The target was a Ribonucleases P/MRP subunit Pop8-like domain-containing protein from Agaricomycetes.

Target sequence: MQHPFRSDYHYILLSVSPPNVDALALRKKLQDALTQSFGLTSSSIFIDILWIADKGEQFVIRVNKEDGAKLLAAIVAWSDPPRFSLVKESPFLPSLLQEGA

Starting antibody Fv (H: heavy, L: light, each numbered sequentially): VH: DVQLQESGPSLVKPSQTLSLTCSVTGDSSSSFLWSWIRKFPGNRLEYMGYVFQQIEMYYNPSLKSRISITRDTSKNQYYLDLNSVTTEDTATYYCANLLPRYWGQGTLVTVSA VL: DIVLTQSPATLSVTPGNSVSLSCRASQSVGNNLHWYQQKSHESPRLLIKATSSRASGIPSRFSGSGSGTDFTLSINSVETEDFGMYFCQQTYSDPLTFGGGTKLEIK

The predicted pose of the binder on its target:
């Protein structure tokens, strides 16, 4: 995996079912998943929604590099709708955006 | 759909700063990547960099000390500044969106004494 | 930097015939390989994204294949409007790079 030399970020392409175009709702559900798995101390984890597909079936987030593993673990443990699945992750944002073209 | 149009000088002297504007119209969002790409004589393309949401920039390492890409959301414009140009910076400059999916028409910039 | 080598540099074809254009990467780019067409006096346009997915509005005579380091753009039954330059691009790693292009011209 190739990393940018000075990136402190990790970028993650997620699918969501049912589809949702509401960035605030998506962020809230991801935060709910983190809270369920790791408690209220996970409230310091910053999740930035960078892009949502037109039909809401996929979206890209940015997190601090150190928080990526926690977020992915929380998604795997999350059993309620909406269901999130990992599609791709990268330290290099352009490698994730080919799906939106 | 997004439409892109470059504007700026067609002739710049060596050692000056090349400054170009990209005007954006159509359905766009602040979450898209806004990039500059140039095509040299001889058909070589170079991806110069992008700006996203005014706070995340990526610059090709070959240009990093000389390049700045910025955006003004109030004007639906984004900009290229390339410092200390030489004749080797003569190229057609394109503004572009995403990977890219949308390209501007391109503007030829000649660097000559 | 990942170098993309396109071959041949120039390809002469009679309309109606089929052609294949090669793009080879100096190291694996997964499926993060895209194809662009640029006709004379026009801006480039995206033809194929992610190795094999045609962009919206691109005729079915264009197809892409390959993986890793070896990629092909195929044009079945070339039409007169297809002549021009073709470029591959990788978005796998920093910096983003383009191939040197293949010129498709009338035979």
């Amino acid at each position: 995996m190739q990393h940018p030399f000075r990136s402190d970020y990790h970028y993650i392409l997620l699918s969501v079912s049912p589809p949702n175009v509401d960035a605030l709702a998506l962020r809230k559900k991801l935060q709910d998943a983190l809270t369920q798995s790791f408690g209220l101390t996970s409230s310091s984890i910053f999740i930035d929604i960078l892009w949502i597909a037109d039909k809401g079936e996929q979206f890209v987030i940015r997190v601090n590099k150190e928080d990526g593993a926690k977020l992915l673990a929380a998604i795997v443990a999350w059993s309620d709708p909406p269901r999130f699945s990992l599609v791709k992750e990268s330290p290099f944002l352009p490698s994730l955006l080919q799906e939106g073209a | 759909d997004v439409q892109l149009q470059e504007s700026g000088p067609s002739l710049v002297k060596p050692s000056q700063t090349l400054s170009l504007t990209c005007s954006v119209t159509g359905d766009s969002s602040s979450s898209f990547l806004w990039s500059w790409i140039r095509k040299f004589p001889g058909n070589r393309l170079e991806y110069m960099g992008y700006v996203f949401q005014q706070i995340e920039m990526y610059y090709n390492p070959s240009l990093k000390s000389r390049i700045s890409i910025t955006r003004d959301t109030s004007k639906n414009q984004y900009y290229l500044d390339l410092n200390s140009v030489t004749t080797e910076d003569t190229a057609t400059y394109y503004c572009a969106n995403l990977l890219p999916r949308y390209w501007g028409q391109g503007t030829l910039v000649t660097v000559s004494a | 930097d990942i170098v993309l080598t396109q071959s041949p540099a120039t390809l002469s074809v009679t309309p109606g015939n089929s052609v294949s254009l090669s793009c080879r990467a100096s190291q694996s780019v997964g499926n993060n390989l895209h194809w662009y067409q640029q006709k004379s006096h026009e801006s480039p346009r995206l033809l194929i994204k992610a190795t094999s997915s045609r962009a919206s509005g691109i005729p079915s005579r264009f197809s892409g294949s390959g993986s890793g380091t070896d990629f092909t753009l195929s044009i079945n039954s070339v039409e007169t409007e297809d002549f021009g330059m073709y470029f591959c691009q990788q978005t796998y790693s920093d910096p983003l790079t383009f191939g040197g292009g293949t010129k498709l011209e009338i035979k």

All structures and outcomes here came from predicted complexes and their computed interface quality, not from measurement.

## Variant 1: CDR-L1

L:Asn31→Ser/L:Asn32→Phe underperformed the starting design in silico. Neither antibody could be placed reliably on the target, so no contact explained the difference. The starting design remained the baseline.

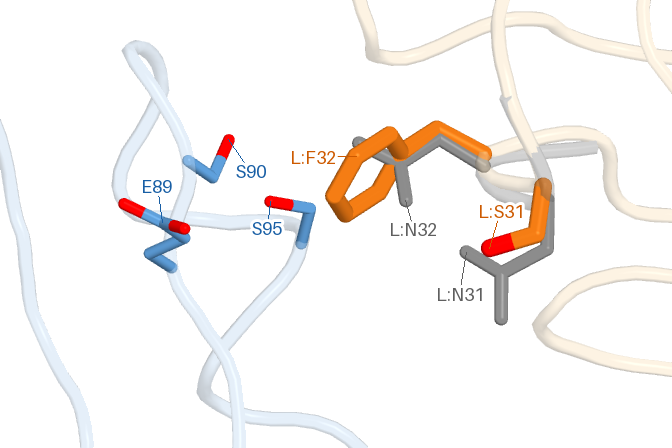
L:Asn31→Ser/L:Asn32→Phe near target Glu89, Ser90 and Ser95, with old side chains gray, new ones orange and target residues blue. These views use one predicted model apiece and draw its polar contacts as dashes; the text follows the consensus of the predictions, so the two can differ.

## Variant 2: CDR-L3

L:Asp94→Ile was disfavored by the calculation. A branched hydrocarbon replaced an acid, but the binding mode stayed uncertain and offered no structural explanation.

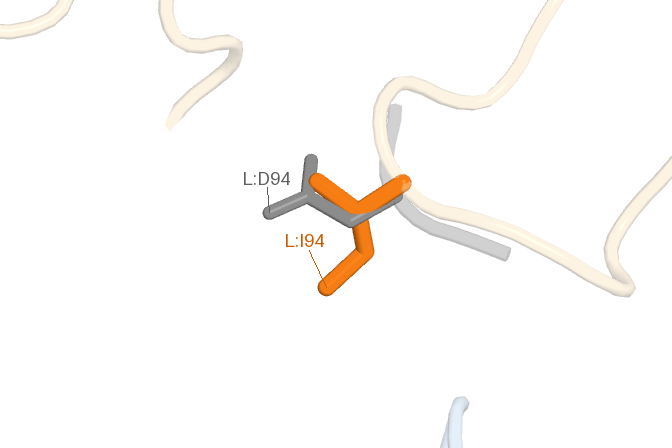
L:Asp94→Ile, with no target residue close enough to draw.

## Variant 3: CDR-L3

L:Asp94→Asn was predicted to be harmful. The amide kept roughly the shape of aspartate without its charge. Again there were no dependable contacts to interpret, and the baseline stood.

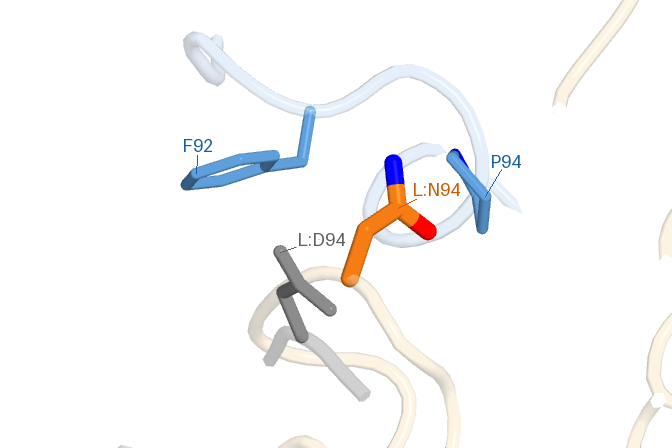
L:Asp94→Asn near target Phe92 and Pro94.

## Variant 4: CDR-H3

With H:Leu98→Thr, the modelled interface improved and a credible pose emerged. The threonine lay against target Gly100 and Ala101, at the end of the chain. A smaller, more polar side chain may have accommodated this backbone-rich tail better than leucine. This single substitution defined the new baseline.

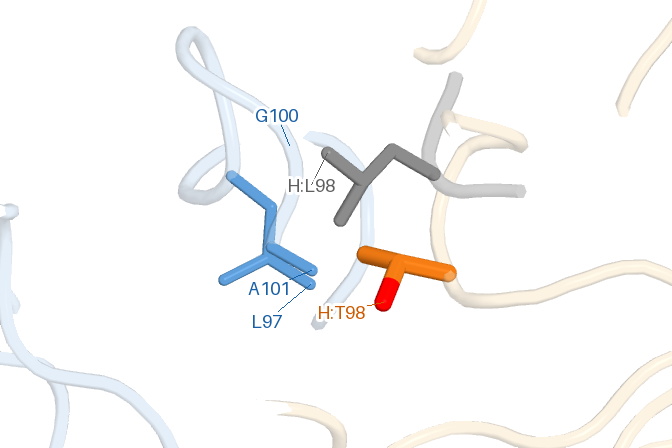
H:Leu98→Thr near target Leu97, Gly100 and Ala101.

## Variant 5: CDR-H1

H:Ser31→Lys was predicted to be harmless but was not adopted. Neither residue engaged the target consistently. The pose moved, adding a hydrogen bond from H:Ser30 to target Asp54 and bringing H:Leu33 and H:Tyr50 against target Pro94 and Leu93, respectively. These extra contacts gave no net benefit.

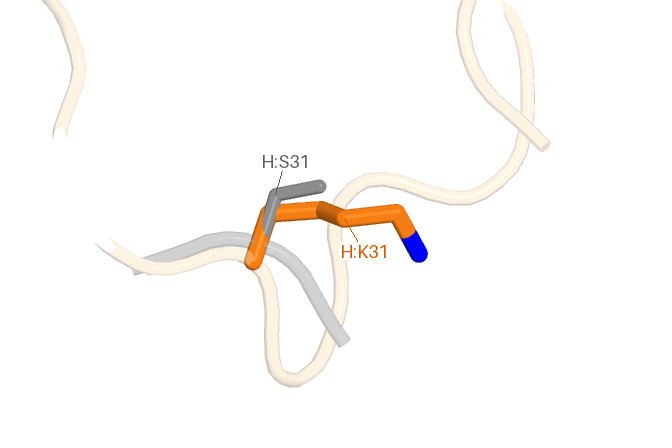
H:Ser31→Lys, with no target residue within drawing range.

## Variant 6: CDR-H1 and CDR-H2

H:Ser31→Glu/H:Tyr50→Arg was predicted to weaken binding greatly, and the pose became unreliable. H:Ser31 had lacked a stable partner, whereas H:Tyr50 had rested on target Pro94. Aromatic rings pair well with proline, so putting a charge there was the likelier cause, although the substitutions were not separated.

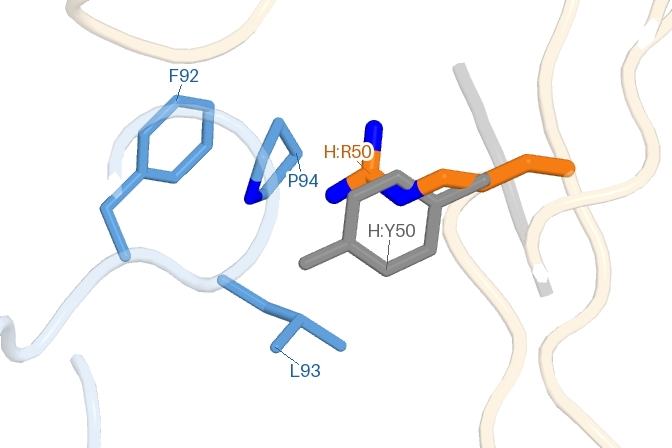
H:Tyr50→Arg near target Phe92, Leu93 and Pro94.

## Variant 7: CDR-L3

L:Tyr92→Lys performed about as well as the baseline in silico and was not kept. Both side chains only grazed target Phe92 and Ser95. Tolerance of such different chemistry suggested a peripheral position.

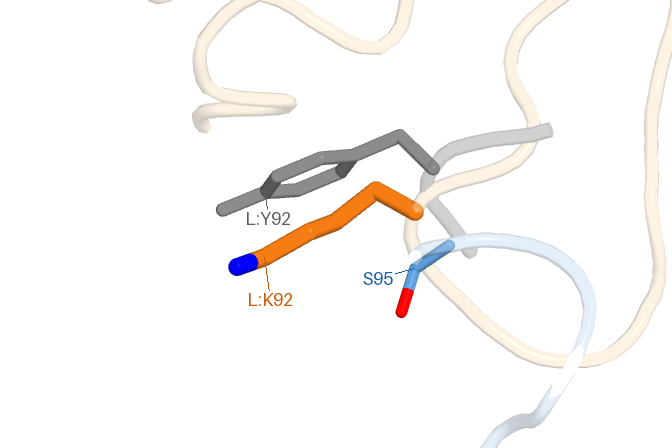
L:Tyr92→Lys near target Ser95.

## Variant 8: CDR-L1

The modelled interface deteriorated sharply with L:Asn31→Gln/L:Asn32→Arg, leaving no trustworthy pose. L:Asn31 had only brushed target Gln98, but L:Asn32 had sat against target Ser95 and hydrogen-bonded to its backbone. Arginine may have been too long for that spot, and its charge unwelcome near target Lys88.

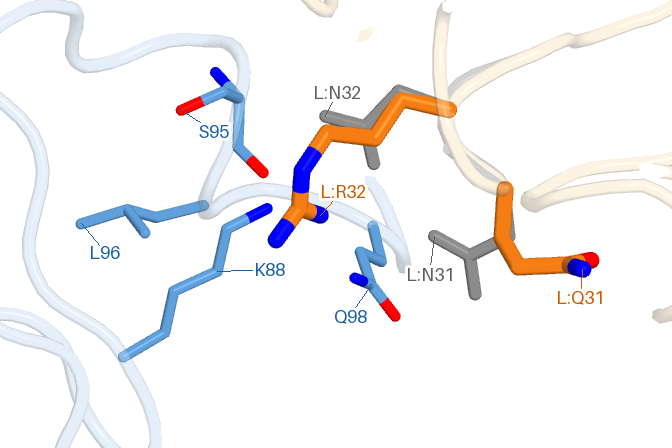
L:Asn31→Gln/L:Asn32→Arg on the baseline pose, near target Lys88, Ser95, Leu96 and Gln98.

## Variant 9: around CDR-L1 and CDR-L2

L:Asn32→Gly/L:Lys49→Thr/L:Ala50→Met was strongly disfavored by the calculation, which no longer settled on a pose. Glycine removed the side chain that had met target Ser95. Threonine could not reproduce the salt bridge from framework L:Lys49 to target Glu99, and methionine added bulk where alanine had skimmed target Gln98. Any of the three could have contributed.

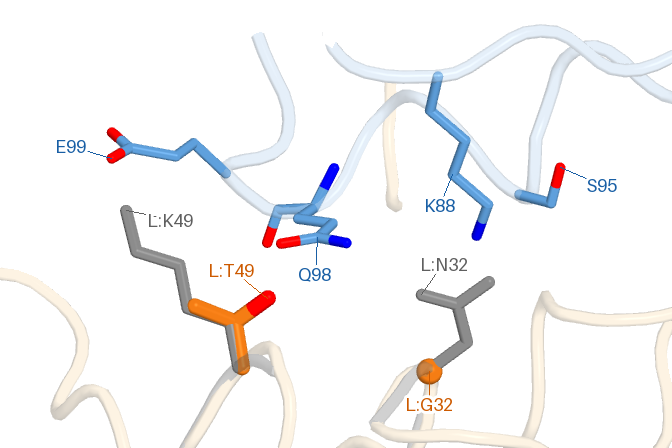
L:Asn32→Gly and L:Lys49→Thr on the baseline pose, near target Lys88, Ser95, Gln98 and Glu99.

## Variant 10: CDR-L1

L:Asn32→His underperformed by a wide margin in silico. Changing this residue alone was enough to make the placement uncertain. Histidine can form hydrogen bonds, but its bulkier ring probably could not match asparagine's fit against target Ser95.

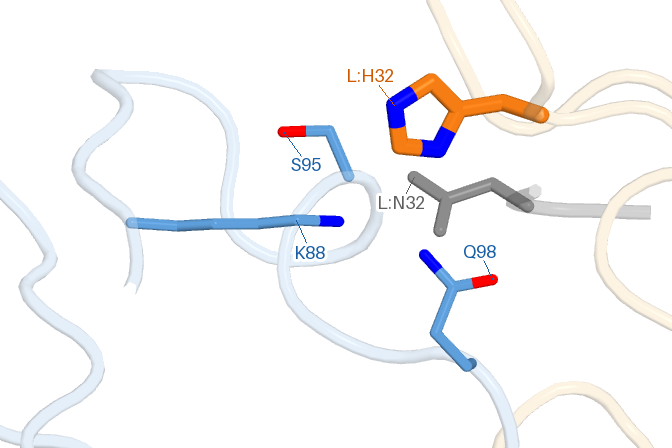
L:Asn32→His near target Lys88, Ser95 and Gln98.

## Variant 11: CDR-L1 and CDR-L3

L:Asn32→Asp/L:Ser93→Ala was predicted to strengthen binding and became the baseline. In a shifted pose, aspartate still lay against and hydrogen-bonded to target Ser95, and it added a salt bridge to Lys88 on a target strand. L:Ala93, like the serine before it, scarcely reached target Phe92. Adding a complementary charge at unchanged size was the plausible source of the gain, though it was not tested alone.

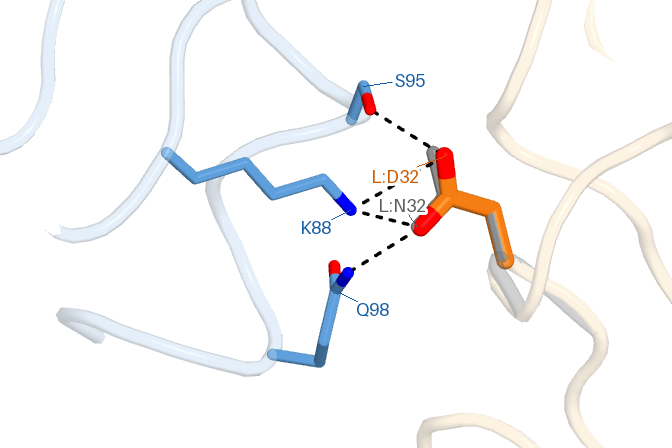
L:Asn32→Asp near target Lys88, Ser95 and Gln98.

## Variant 12: CDR-H2 and CDR-L1

H:Tyr58→Lys/L:Asp32→Lys was predicted to be very harmful, and no reliable pose remained. The first substitution removed an aromatic partner of target Phe92. The second put a positive charge where the salt bridge to target Lys88 had been. Both were plausible causes.

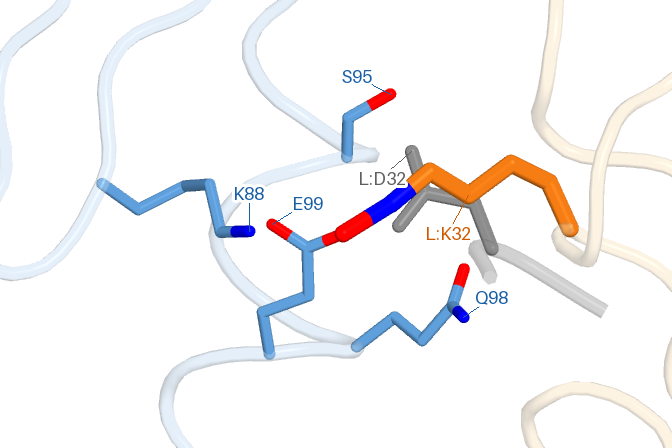
L:Asp32→Lys near target Lys88, Ser95, Gln98 and Glu99.

## Variant 13: CDR-L1 and CDR-L3

The calculation disfavored L:Asp32→Glu/L:Tyr92→His. Glutamate preserved the salt bridge to target Lys88 and the hydrogen bond to Ser95, but no longer nestled against that serine. Histidine retained only a faint contact with target Phe92. Elsewhere, L:Asp94 gained a salt bridge to target Arg6, while H:Leu99 lost its contact with target Leu97. Since light position 92 had tolerated lysine, the longer acid was the likelier liability.

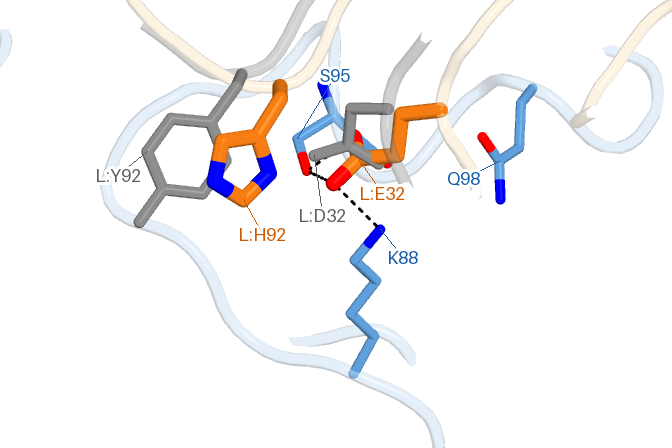
L:Asp32→Glu/L:Tyr92→His near target Lys88, Ser95 and Gln98.

## Variant 14: CDR-H1, CDR-H2 and CDR-L3

H:Ser30→His/H:Gln53→Val/L:Asp94→Ser left predicted binding essentially unchanged, and the baseline was retained. Histidine turned a marginal contact with target Asp54 into a close, hydrogen-bonded one. Valine gave up glutamine's hydrogen bond to the backbone of target Leu50, so gain and loss may have cancelled. L:Ser94 met target Phe92 as aspartate had.

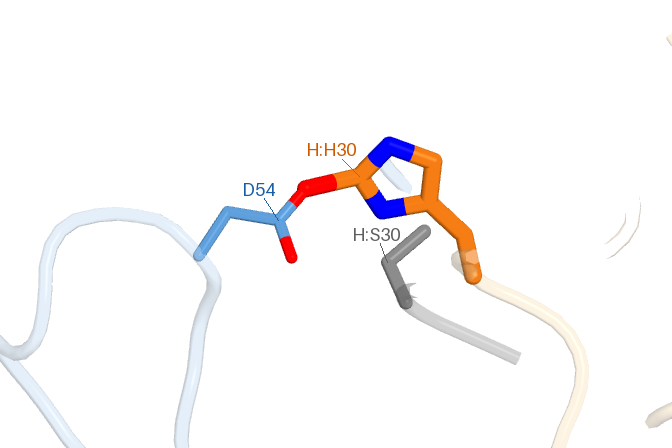
H:Ser30→His near target Asp54.

## Variant 15: CDR-H3 and CDR-L3

H:Leu99→Asn/L:Leu96→Ile outperformed the baseline in silico and replaced it. Asparagine gave up leucine's contact with target Leu97 and came only lightly against target Asp54 and Glu99. Isoleucine kept the nonpolar contacts with target Phe92 and Pro94. The pose shifted, but the contacts did not explain the gain.

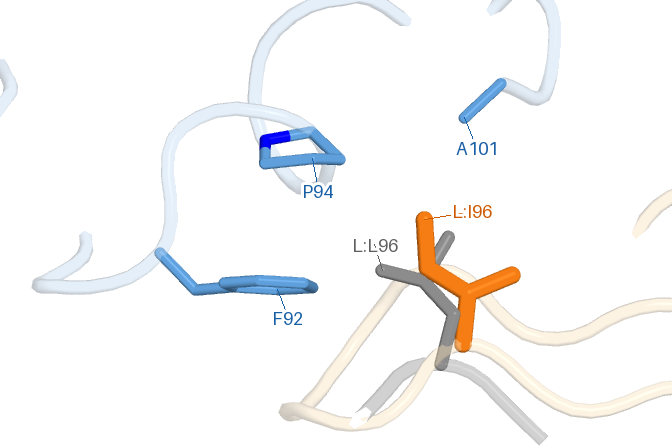
L:Leu96→Ile near target Phe92, Pro94 and Ala101.

## Variant 16: CDR-H1 and CDR-H2

H:Ser30→Ala/H:Ile55→Asp/H:Met57→Ile was predicted to be helpful, and all three substitutions were carried forward. H:Ile55 had hardly reached Arg62, on a target strand, whereas aspartate formed a salt bridge with it. Heavy positions 30 and 57 lost slight contacts with target Asp54 and Arg6, respectively, and H:Thr98 gained one with target Glu99. The new charge pair was the most plausible contributor, though it was not isolated.

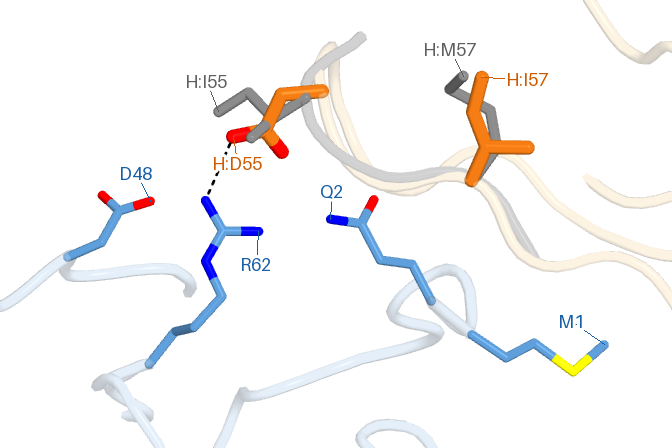
H:Ile55→Asp and H:Met57→Ile near target Met1, Gln2, Asp48 and Arg62.

## Variant 17: CDR-H1 and CDR-L3

With H:Ser31→Lys/L:Asp94→Ala, the modelled interface deteriorated. Lysine reached target Trp51, which serine had not, and alanine stayed against target Phe92. As the pose moved, H:Leu33 met target Pro94 and Leu97, and H:Asn99 hydrogen-bonded to the Pro94 backbone. However, H:Phe32 left target Trp51 and Leu97, and H:Tyr47 left target Ala101. Those lost aromatic contacts may have outweighed the additions, and the baseline stood.

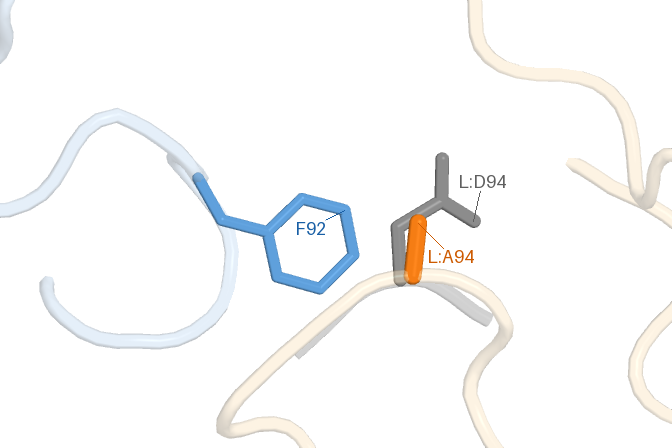
L:Asp94→Ala near target Phe92.

## The resulting design

Variant 16 was the best overall. It far outperformed the starting design in silico, although its predicted interface reached only moderate confidence. It carried H:Ser30→Ala/H:Ile55→Asp/H:Met57→Ile/H:Leu98→Thr/H:Leu99→Asn and L:Asn32→Asp/L:Ser93→Ala/L:Leu96→Ile.

Final sequences: VH: DVQLQESGPSLVKPSQTLSLTCSVTGDSSASFLWSWIRKFPGNRLEYMGYVFQQDEIYYNPSLKSRISITRDTSKNQYYLDLNSVTTEDTATYYCANTNPRYWGQGTLVTVSA VL: DIVLTQSPATLSVTPGNSVSLSCRASQSVGNDLHWYQQKSHESPRLLIKATSSRASGIPSRFSGSGSGTDFTLSINSVETEDFGMYFCQQTYADPITFGGGTKLEIK

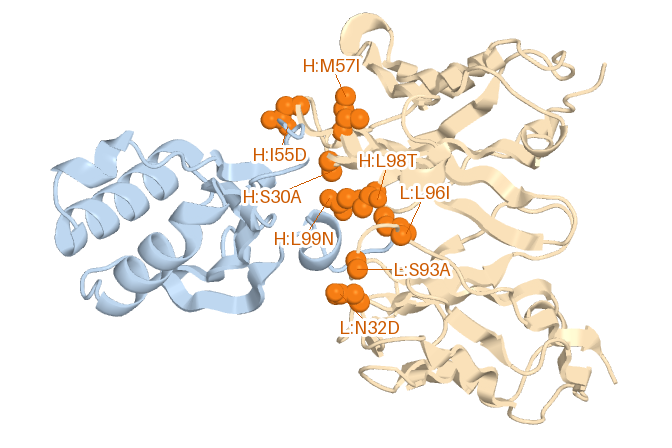
The final complex, with the target pale blue, the binder pale orange and side chains that differ from the start as orange spheres.

## What the predictions favored

The predictions favored aromatic and nonpolar cover for the target's short helix and neighboring hydrophobic residues. H:Tyr50, H:Tyr58 and L:Ile96 covered target Phe92 and Pro94, while H:Phe32 and H:Phe52 covered target Leu50, Trp51, Leu93 and Leu97.

Around this patch, they favored complementary charges: a short acid at light position 32 for target Lys88 and Ser95, H:Asp55 and H:Glu56 for target Arg62, and L:Lys49 for target Glu99. The target's tail suited a compact threonine at heavy position 98, with backbone hydrogen bonds supplied by L:His34, L:Gln89 and H:Arg101. Several of these residues were never varied, so their roles rested on modelled contacts alone.

The changes to avoid were bulky or positive side chains at light position 32 and, on evidence from combined substitutions only, loss of L:Lys49 or positive charges in place of H:Tyr50 and H:Tyr58. Extra contacts at the CDR-H1 edge brought no net predicted benefit.